The target was the ethanolamine utilization protein EutP from Clostridiaceae.

Target sequence: MKIVMVIGKTGSGKTTLCKAISGQDVSIEEMSYRSTQTTDIINGTFIDTPGQYIENKWYGSLTIISADCDIMAICQDCTSMESVFPPSFAGIFAKPVIGIITKMDLCEDMDSVKMVEEMLSMAGAETIFKVSSLSKVGFEEIKKYIKN

Starting minibinder sequence: SARKLRMLKSFLQDTYEWIEALRAKIEYLAARPSAGNRREIARLKRIDAEAIRSAAYVRRQIREVEAQ

Predicted complex (target, then binder):
Amino acid sequence: MKIVMVIGKTGSGKTTLCKAISGQDVSIEEMSYRSTQTTDIINGTFIDTPGQYIENKWYGSLTIISADCDIMAICQDCTSMESVFPPSFAGIFAKPVIGIITKMDLCEDMDSVKMVEEMLSMAGAETIFKVSSLSKVGFEEIKKYIKN
Amino acid sequence: SARKLRMLKSFLQDTYEWIEALRAKIEYLAARPSAGNRREIARLKRIDAEAIRSAAYVRRQIREVEAQ
Repeated sequence: MKIVMVIGKTGSGKTTLCKAISGQDVSIEEMSYRSTQTTDIINGTFIDTPGQYIENKWYGSLTIISADCDIMAICQDCTSMESVFPPSFAGIFAKPVIGIITKMDLCEDMDSVKMVEEMLSMAGAETIFKVSSLSKVGFEEIKKYIKN
Repeated sequence: SARKLRMLKSFLQDTYEWIEALRAKIEYLAARPSAGNRREIARLKRIDAEAIRSAAYVRRQIREVEAQ
């Protein structure tokens, strides 16, 4: 079982994703308006980090936390107009990095999805997953990836 | 489109801030020489070089969108 550290802006859906993949019940309110206040461990599998760490460019804090994980996941809401992951961001970690595009059910513009995909790839994501937490589309691919 | 342009400009700004952080870390380590720090400086310089190339690519994309 791989431990996955998850990074993303506040409101990117990363906490909802971690809980939904872990089989925890998540209320509709939590799915819509969730803010992570502290670093938390979900189901012994996910290290969920506050969105403020990446938003405030606290790269040193992220690096320290990453020592406890096997895989890094950088999460981007497909409806967001802001990128937070700079080019070659993955290079500061000694761990493999994957990308997760969240809220696919809310994205009406495929050009925006392709742009987010490109930005996560430039940041150093090795594999990019596309998910919707409402319909749980995309979860099985991630689960298979982290069990190996 | 206006959405694409906003995302590209945000990404470029983040890239410049990233480069600034990388170069500050390189200076910090250079002031504290060791074999480990020399290896880390070399790694950070590679990341810096990739970030510069990415910034140039993104600037071209912005110019292309603005020309349309």

All structures and outcomes described here were computed predictions, and none was measured in an experiment.

## Variant 1: position 7

Changing M to E at position 7, in the binder's first helix, gave a variant that ranked lower than the starting template. M7 had nestled against the target's M81, M115 and M119, and with glutamate the binder could not be placed reliably. A carboxylate was probably a poor match for this nonpolar patch.

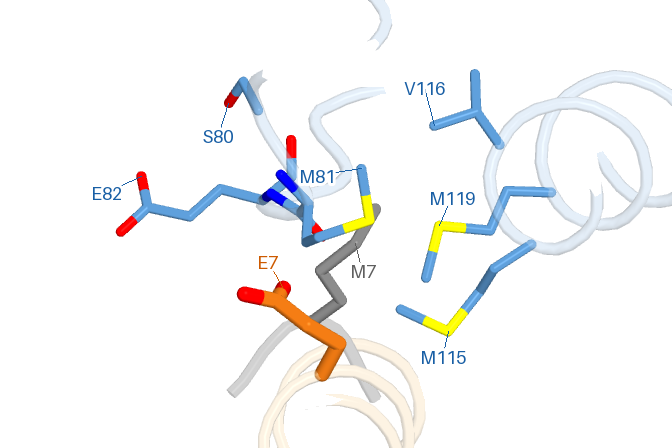
M to E at position 7 near target M81, M115 and M119, with the old side chain gray, the new one orange and target residues blue. Here and below, any dashes link polar atoms that lie close in one sampled model; the text counts only contacts that most of the models share.

## Variant 2: position 18

W to V at position 18, further along the first helix, was predicted to be harmful. The tryptophan had lain against target Y59, P86, F89 and I92 and hydrogen bonded to the backbone of P87. The variant had no dependable binding mode, presumably because valine was too short to span that hydrophobic surface.

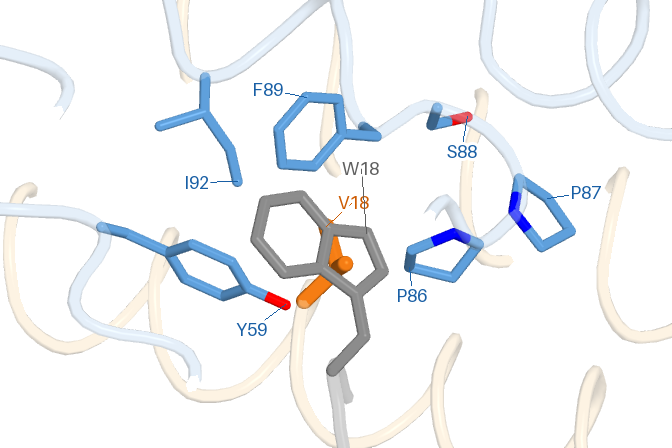
W to V at position 18, with target Y59, P86, P87, F89 and I92.

## Variant 3: position 6

With R to L at position 6, the design ranked about the same, and the template was kept. Arginine had rested on target M81, which leucine only grazed, so this first-helix contact seemed to matter little.

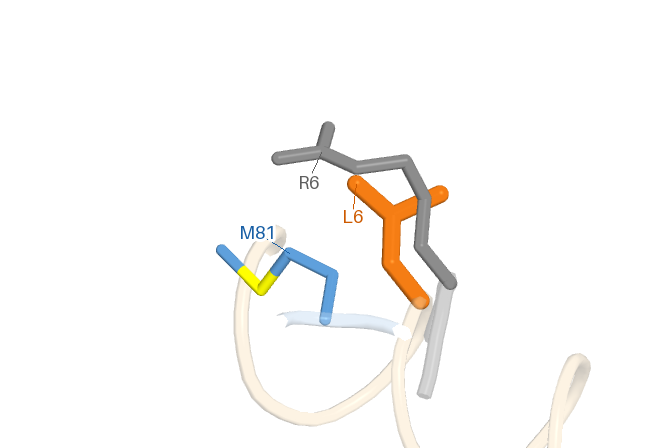
R to L at position 6, beside target M81.

## Variant 4: position 51

The modelled interface improved with A to S at position 51, in the second helix. Alanine had scarcely reached target P87, whereas serine hydrogen bonded to its backbone. The hydroxyl plausibly helped by giving a carbonyl a partner while adding little bulk. This variant became the template.

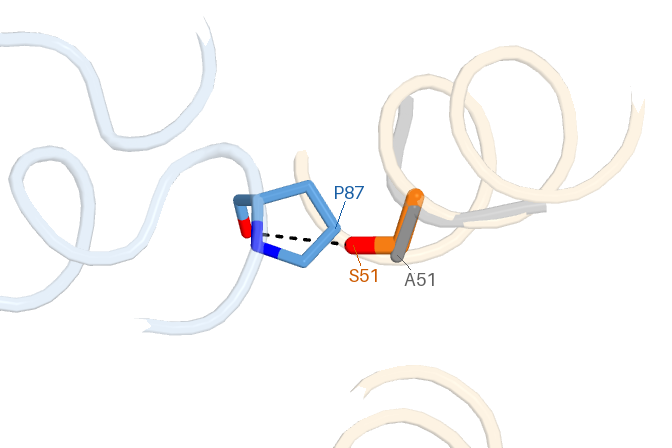
A to S at position 51, beside target P87.

## Variant 5: position 43

R to K at position 43, also in the second helix, was expected to enhance affinity and was carried forward. Arginine had hydrogen bonded to the backbone of target G91 and I92 and leaned on I92, while lysine made only glancing contact with either. The contacts did not explain the gain.

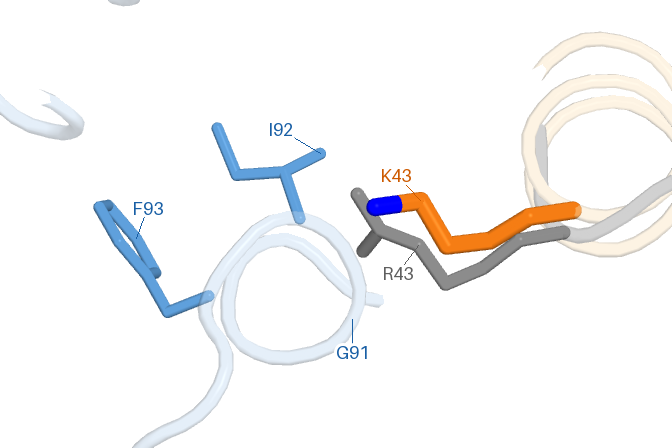
R to K at position 43, with target G91, I92 and F93.

## Variant 6: position 43

K to H at position 43 left the ranking essentially unchanged. Histidine made a hydrogen bond to the backbone of target G91 that lysine had lacked, while binder R3 and E50 lost their packing against target S112 and S88, respectively. As with arginine, bonding to G91 brought no evident net advantage. The template kept K43.

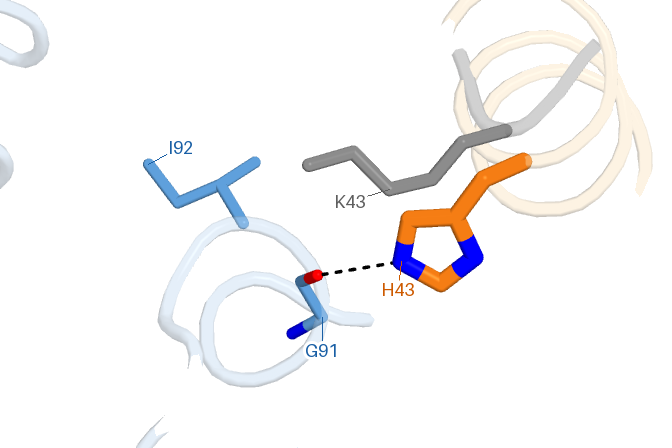
K to H at position 43, with target G91 and I92.

## Variant 7: positions 51 and 57

A variant combining S to Y at position 51 with Y to E at position 57, both in the second helix, was predicted to bind more weakly. Y51 traded serine's hydrogen bond to the target's P87 backbone for packing against P86, S88 and I92. E57 found no stable partner where tyrosine had covered target M122.

The binder also shifted. Its R3 left target C78 and T79 for M115, its K4 formed a salt bridge with target E118, and its D14 hydrogen bonded to target S83. Either the added bulk at 51 or the lost ring at 57 could have been responsible.

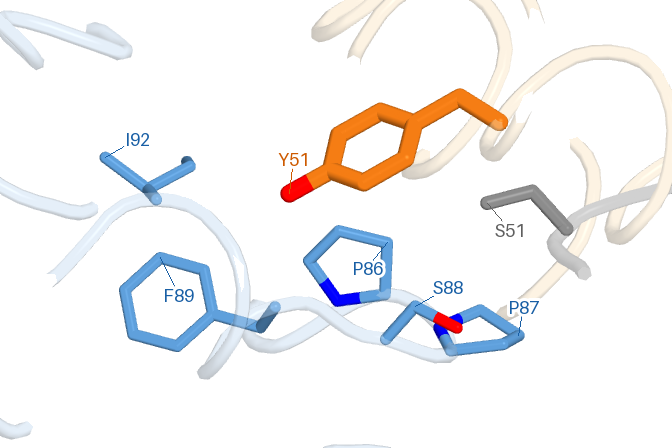
S to Y at position 51, with target P86, P87, S88 and I92.

## Variant 8: position 47

The design ranked far lower with I to H at position 47. Isoleucine had reached from the second helix to target S88 and G91, and with histidine the binder's placement became uncertain. A flat, polar ring probably fitted badly where an aliphatic side chain had sat close against the target.

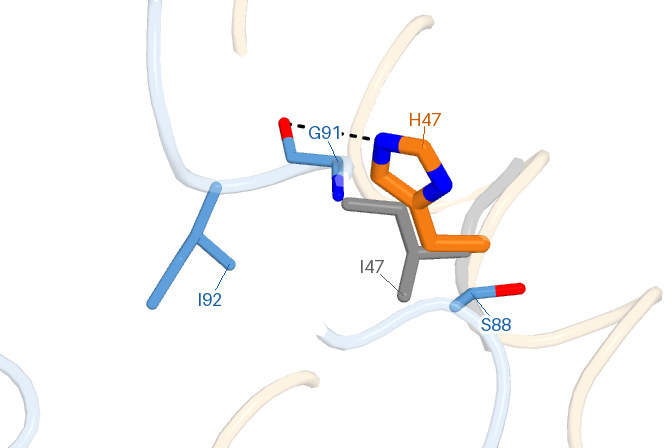
I to H at position 47, with target S88, G91 and I92.

## Variant 9: position 3

R to N at position 3, at the start of the first helix, was predicted to be harmless but was not adopted. Arginine had hydrogen bonded to target S112 and the backbone of C78 and T79, whereas asparagine retained only the packing against M81. Binder M7 and W18 gained packing with target V116 and P87, respectively, while binder R6 and E17 lost theirs with target M81 and K57. The arginine's bonds appeared dispensable, perhaps because water could replace them.

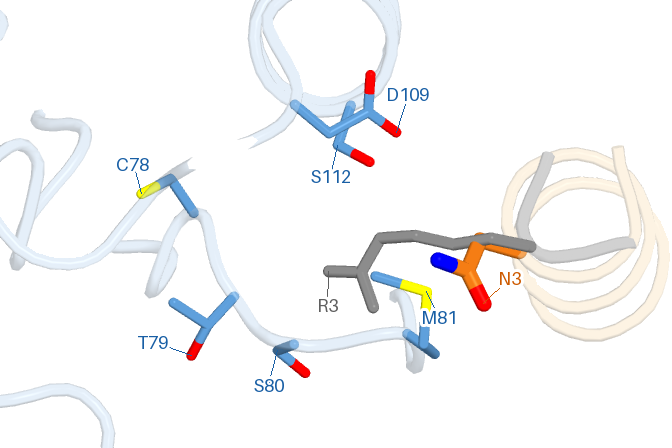
R to N at position 3, with target C78, T79, M81 and S112.

## Variant 10: positions 17 and 47

Together, E to D at position 17 and I to L at position 47 ranked level with the template, and neither was kept. D17, in the first helix, preserved glutamate's packing and salt bridge with target K57, and L47 met target S88 and G91 as isoleucine had. Some contacts elsewhere lapsed, including the hydrogen bond from binder S51 to target P87. Set beside the histidine result, this suggested that nonpolar character mattered more at 47 than exact branching.

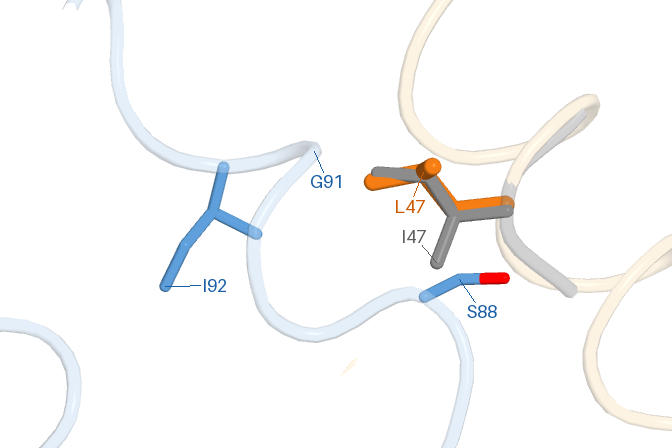
I to L at position 47, with target S88, G91 and I92.

## Variant 11: position 18

On the template carrying K43 and S51, W to V at position 18 was expected to reduce affinity sharply. Once more, removing the ring that had covered target Y59, P86, F89 and I92 left no trustworthy docking arrangement. The edits in the second helix evidently could not compensate.

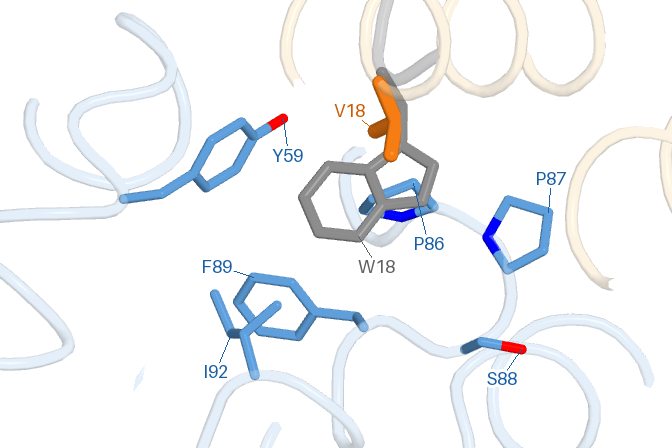
W to V at position 18, with the variant superimposed on the template's pose near target Y59, P86, F89 and I92.

## Variant 12: position 21

A to M at position 21, in the first helix, made no appreciable difference to the ranking, and alanine stayed. It had only brushed target Y59, while the longer methionine lay against both Y59 and K57. However, binder D14 lost its salt bridge to target K57, which may have cancelled any benefit.

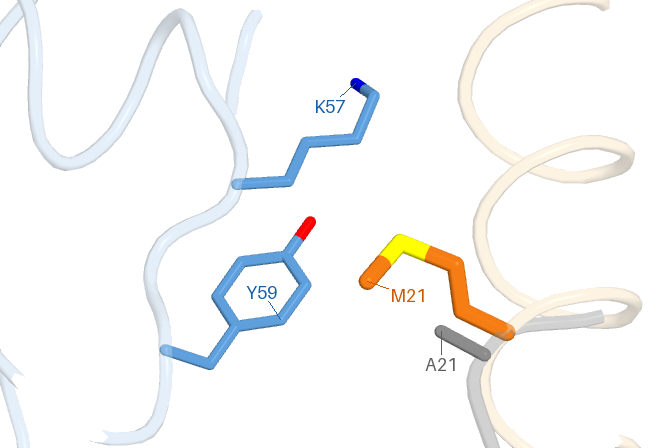
A to M at position 21, with target K57 and Y59.

## Variant 13: position 11

The modelled interface held about steady after F to V at position 11, and the template was unchanged. From the first helix, phenylalanine had contacted target S83, P87, M119 and M122, of which valine kept S83 and M119. Binder D14 gained a hydrogen bond to target S83 and packing with S83 and V84, while binder R3 and L8 lost some packing. A smaller hydrophobic residue seemed sufficient, possibly helped by that adjustment at D14.

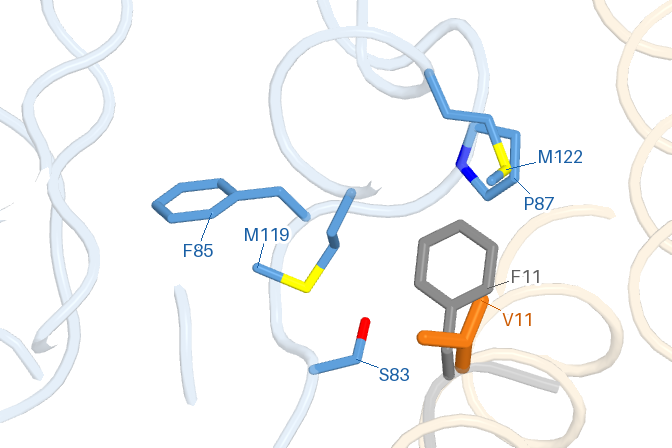
F to V at position 11, with target S83, P87, M119 and M122.

## Variant 14: position 11

F to S at position 11 was predicted to be very harmful. Of phenylalanine's partners, serine retained only target M119. Binder M7 also lost its hold on that methionine, and binder R3 its packing against target S112. Since valine had been tolerated, the likely problem was a side chain too small and polar to sustain the hydrophobic cluster around M119.

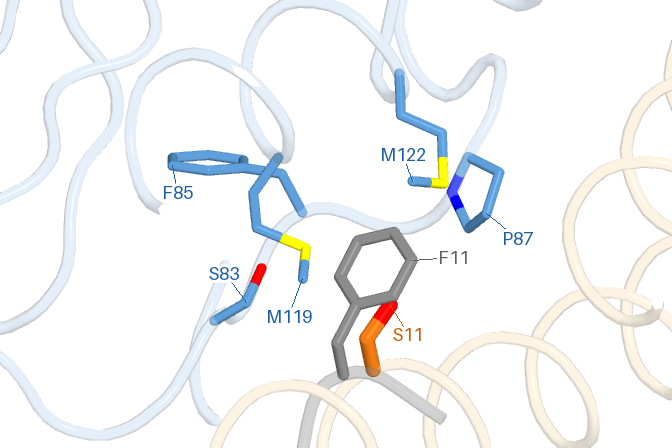
F to S at position 11, with target S83, P87, M119 and M122.

## Variant 15: positions 17 and 18

Pairing E to D at position 17 with W to F at position 18 gave a variant that ranked far higher and became the template. D17 still lay against target K57 but lacked glutamate's salt bridge. F18 gave up tryptophan's hydrogen bond to the target's P87 backbone, kept its contacts with Y59, P86, F89 and I92, and added S88. Along the helix, binder M7 and F11 gained target E82 and P86, respectively, and binder R3 moved a backbone hydrogen bond from target T79 to S80 while losing some packing.

The smaller ring may have let the helix settle better against the target's loop. D17 had been neutral alongside L47, which pointed toward F18, but neither edit was tested alone, so the gain belonged to the pair.

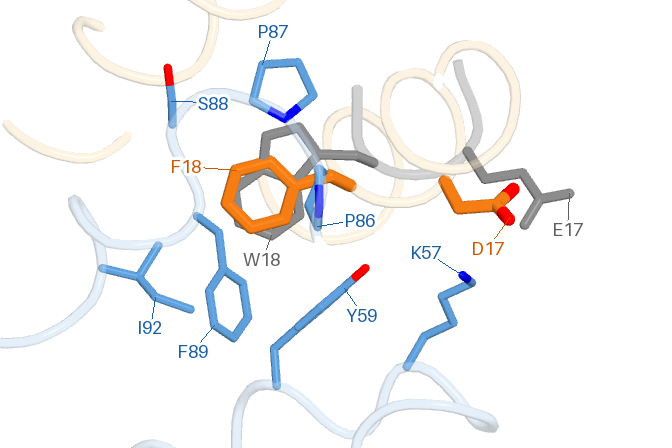
E to D at position 17 and W to F at position 18, with target K57, Y59, P86, S88, F89 and I92.

## Variant 16: position 7

The modelled interface deteriorated with M to Y at position 7. Tyrosine kept methionine's contacts with target E82, M115 and M119, lost M81, and added S83, V116 and a hydrogen bond to Q76. Reaching more residues was thus no guarantee of a better fit. Taken with the glutamate result, this suggested that the patch suited a flexible, nonpolar side chain.

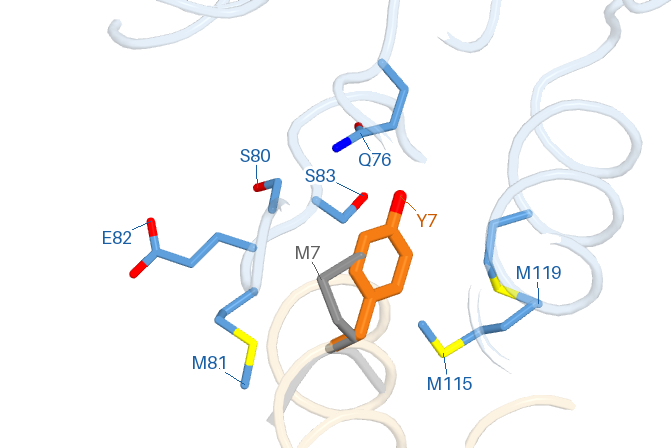
M to Y at position 7, with target Q76, M81, E82, M115 and M119.

## Variant 17: position 14

With D to R at position 14, in the first helix, the design was predicted to bind more weakly. Aspartate had formed a salt bridge with target K57 and hydrogen bonds to S83 and the V84 backbone. Arginine still touched target V84 and P86 and bonded to the backbone of I54, but it lost those polar links and put a positive charge beside K57. Turning attraction into repulsion probably contributed to the decline.

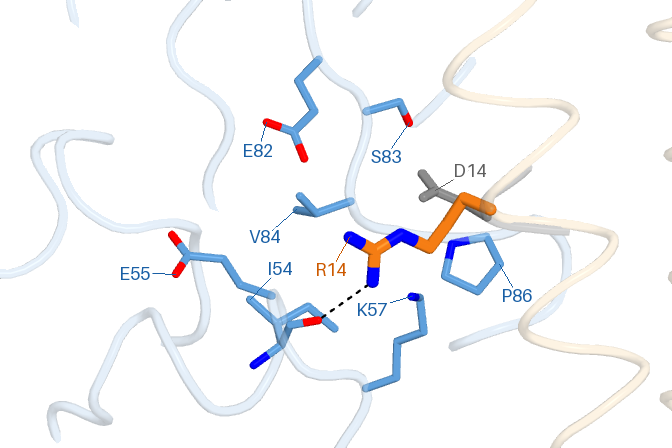
D to R at position 14, with target I54, K57, S83, V84 and P86.

## Variant 18: position 10

S to A at position 10, in the first helix, was expected to reduce affinity. Serine had sat against target E82 and hydrogen bonded to the backbone of S83, which alanine merely skimmed. Binder M7 also lost target E82, although binder L8 gained target M115. The hydroxyl apparently helped fasten the helix to this loop.

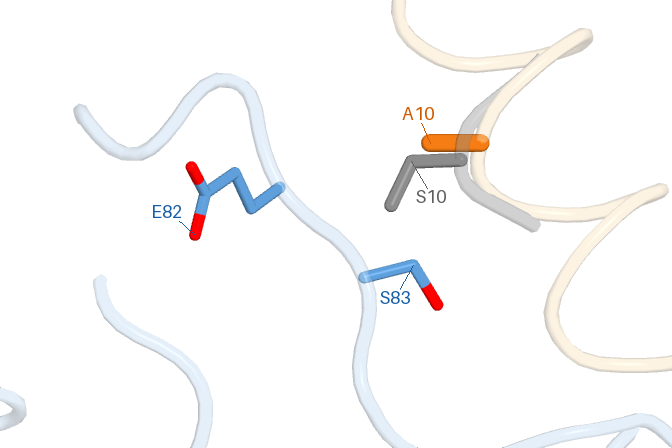
S to A at position 10, with target E82 and S83.

## Variant 19: positions 10 and 21

S to A at position 10, combined with A to I at position 21, ranked lower than the template. Isoleucine added target K57 to alanine's contact with Y59, but A10 made no lasting contact in place of serine's hydrogen bond. Binder M7 and L8 changed contacts just as they had with A10 alone. The missing hydroxyl was the likely cause, and the extra packing at 21 did not make up for it.

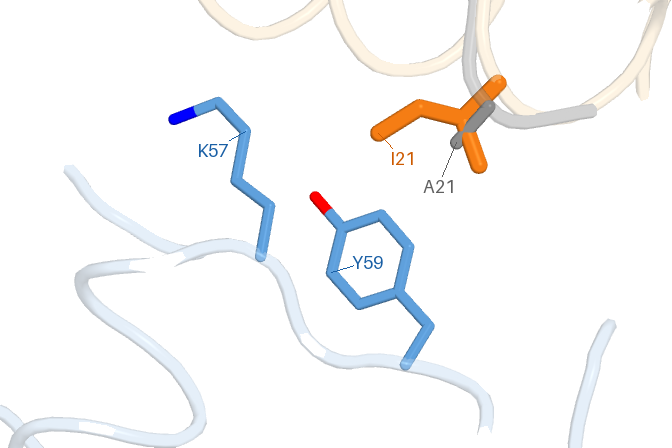
A to I at position 21, with target K57 and Y59.

## The design and its interface

Variant 15 was the best overall, ranking far higher than the start, with a confidently predicted interface. It carried E to D at position 17, W to F at position 18, R to K at position 43 and A to S at position 51.

Final sequence: SARKLRMLKSFLQDTYDFIEALRAKIEYLAARPSAGNRREIAKLKRIDAESIRSAAYVRRQIREVEAQ

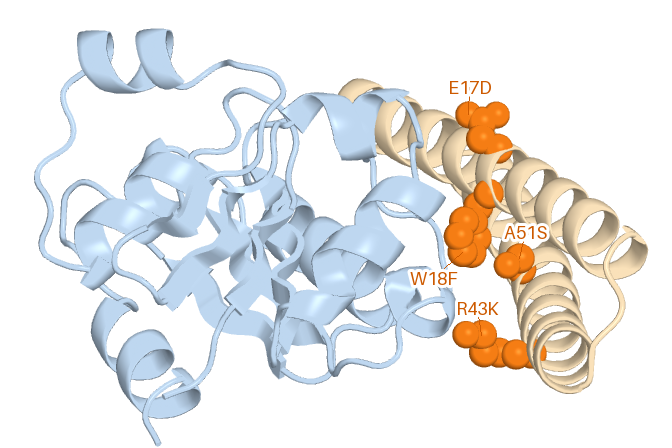
The whole final complex, with the target pale blue, the binder pale orange and side chains that differ from the start as orange spheres.

The predictions favored a binder whose first helix laid nonpolar side chains along the target's loop from M81 to S88 and the helices beside it. At binder position 7, methionine suited the target's methionine patch better than glutamate or tyrosine. Position 11 needed a hydrophobic residue, with phenylalanine or valine both serving. Position 18 called for an aromatic ring against target Y59, P86, F89 and I92, and did best as phenylalanine paired with D17. Between these, the preferred polar residues were serine at 10, bonding to the target's S83 backbone, and aspartate at 14, facing target K57.

In the second helix, the predictions favored isoleucine or leucine at 47. They also favored K43 over arginine and S51 over alanine, although neither held a steady target contact in the final model. Binder Y57 met target E118 and M122 but was never edited alone, and positions 3, 6 and 21 each tolerated a substitution. The changes to avoid were a charge or a bulky ring at 7, loss of the hydroxyl at 10, a small polar residue at 11, a positive charge at 14, a short side chain at 18 and a polar ring at 47.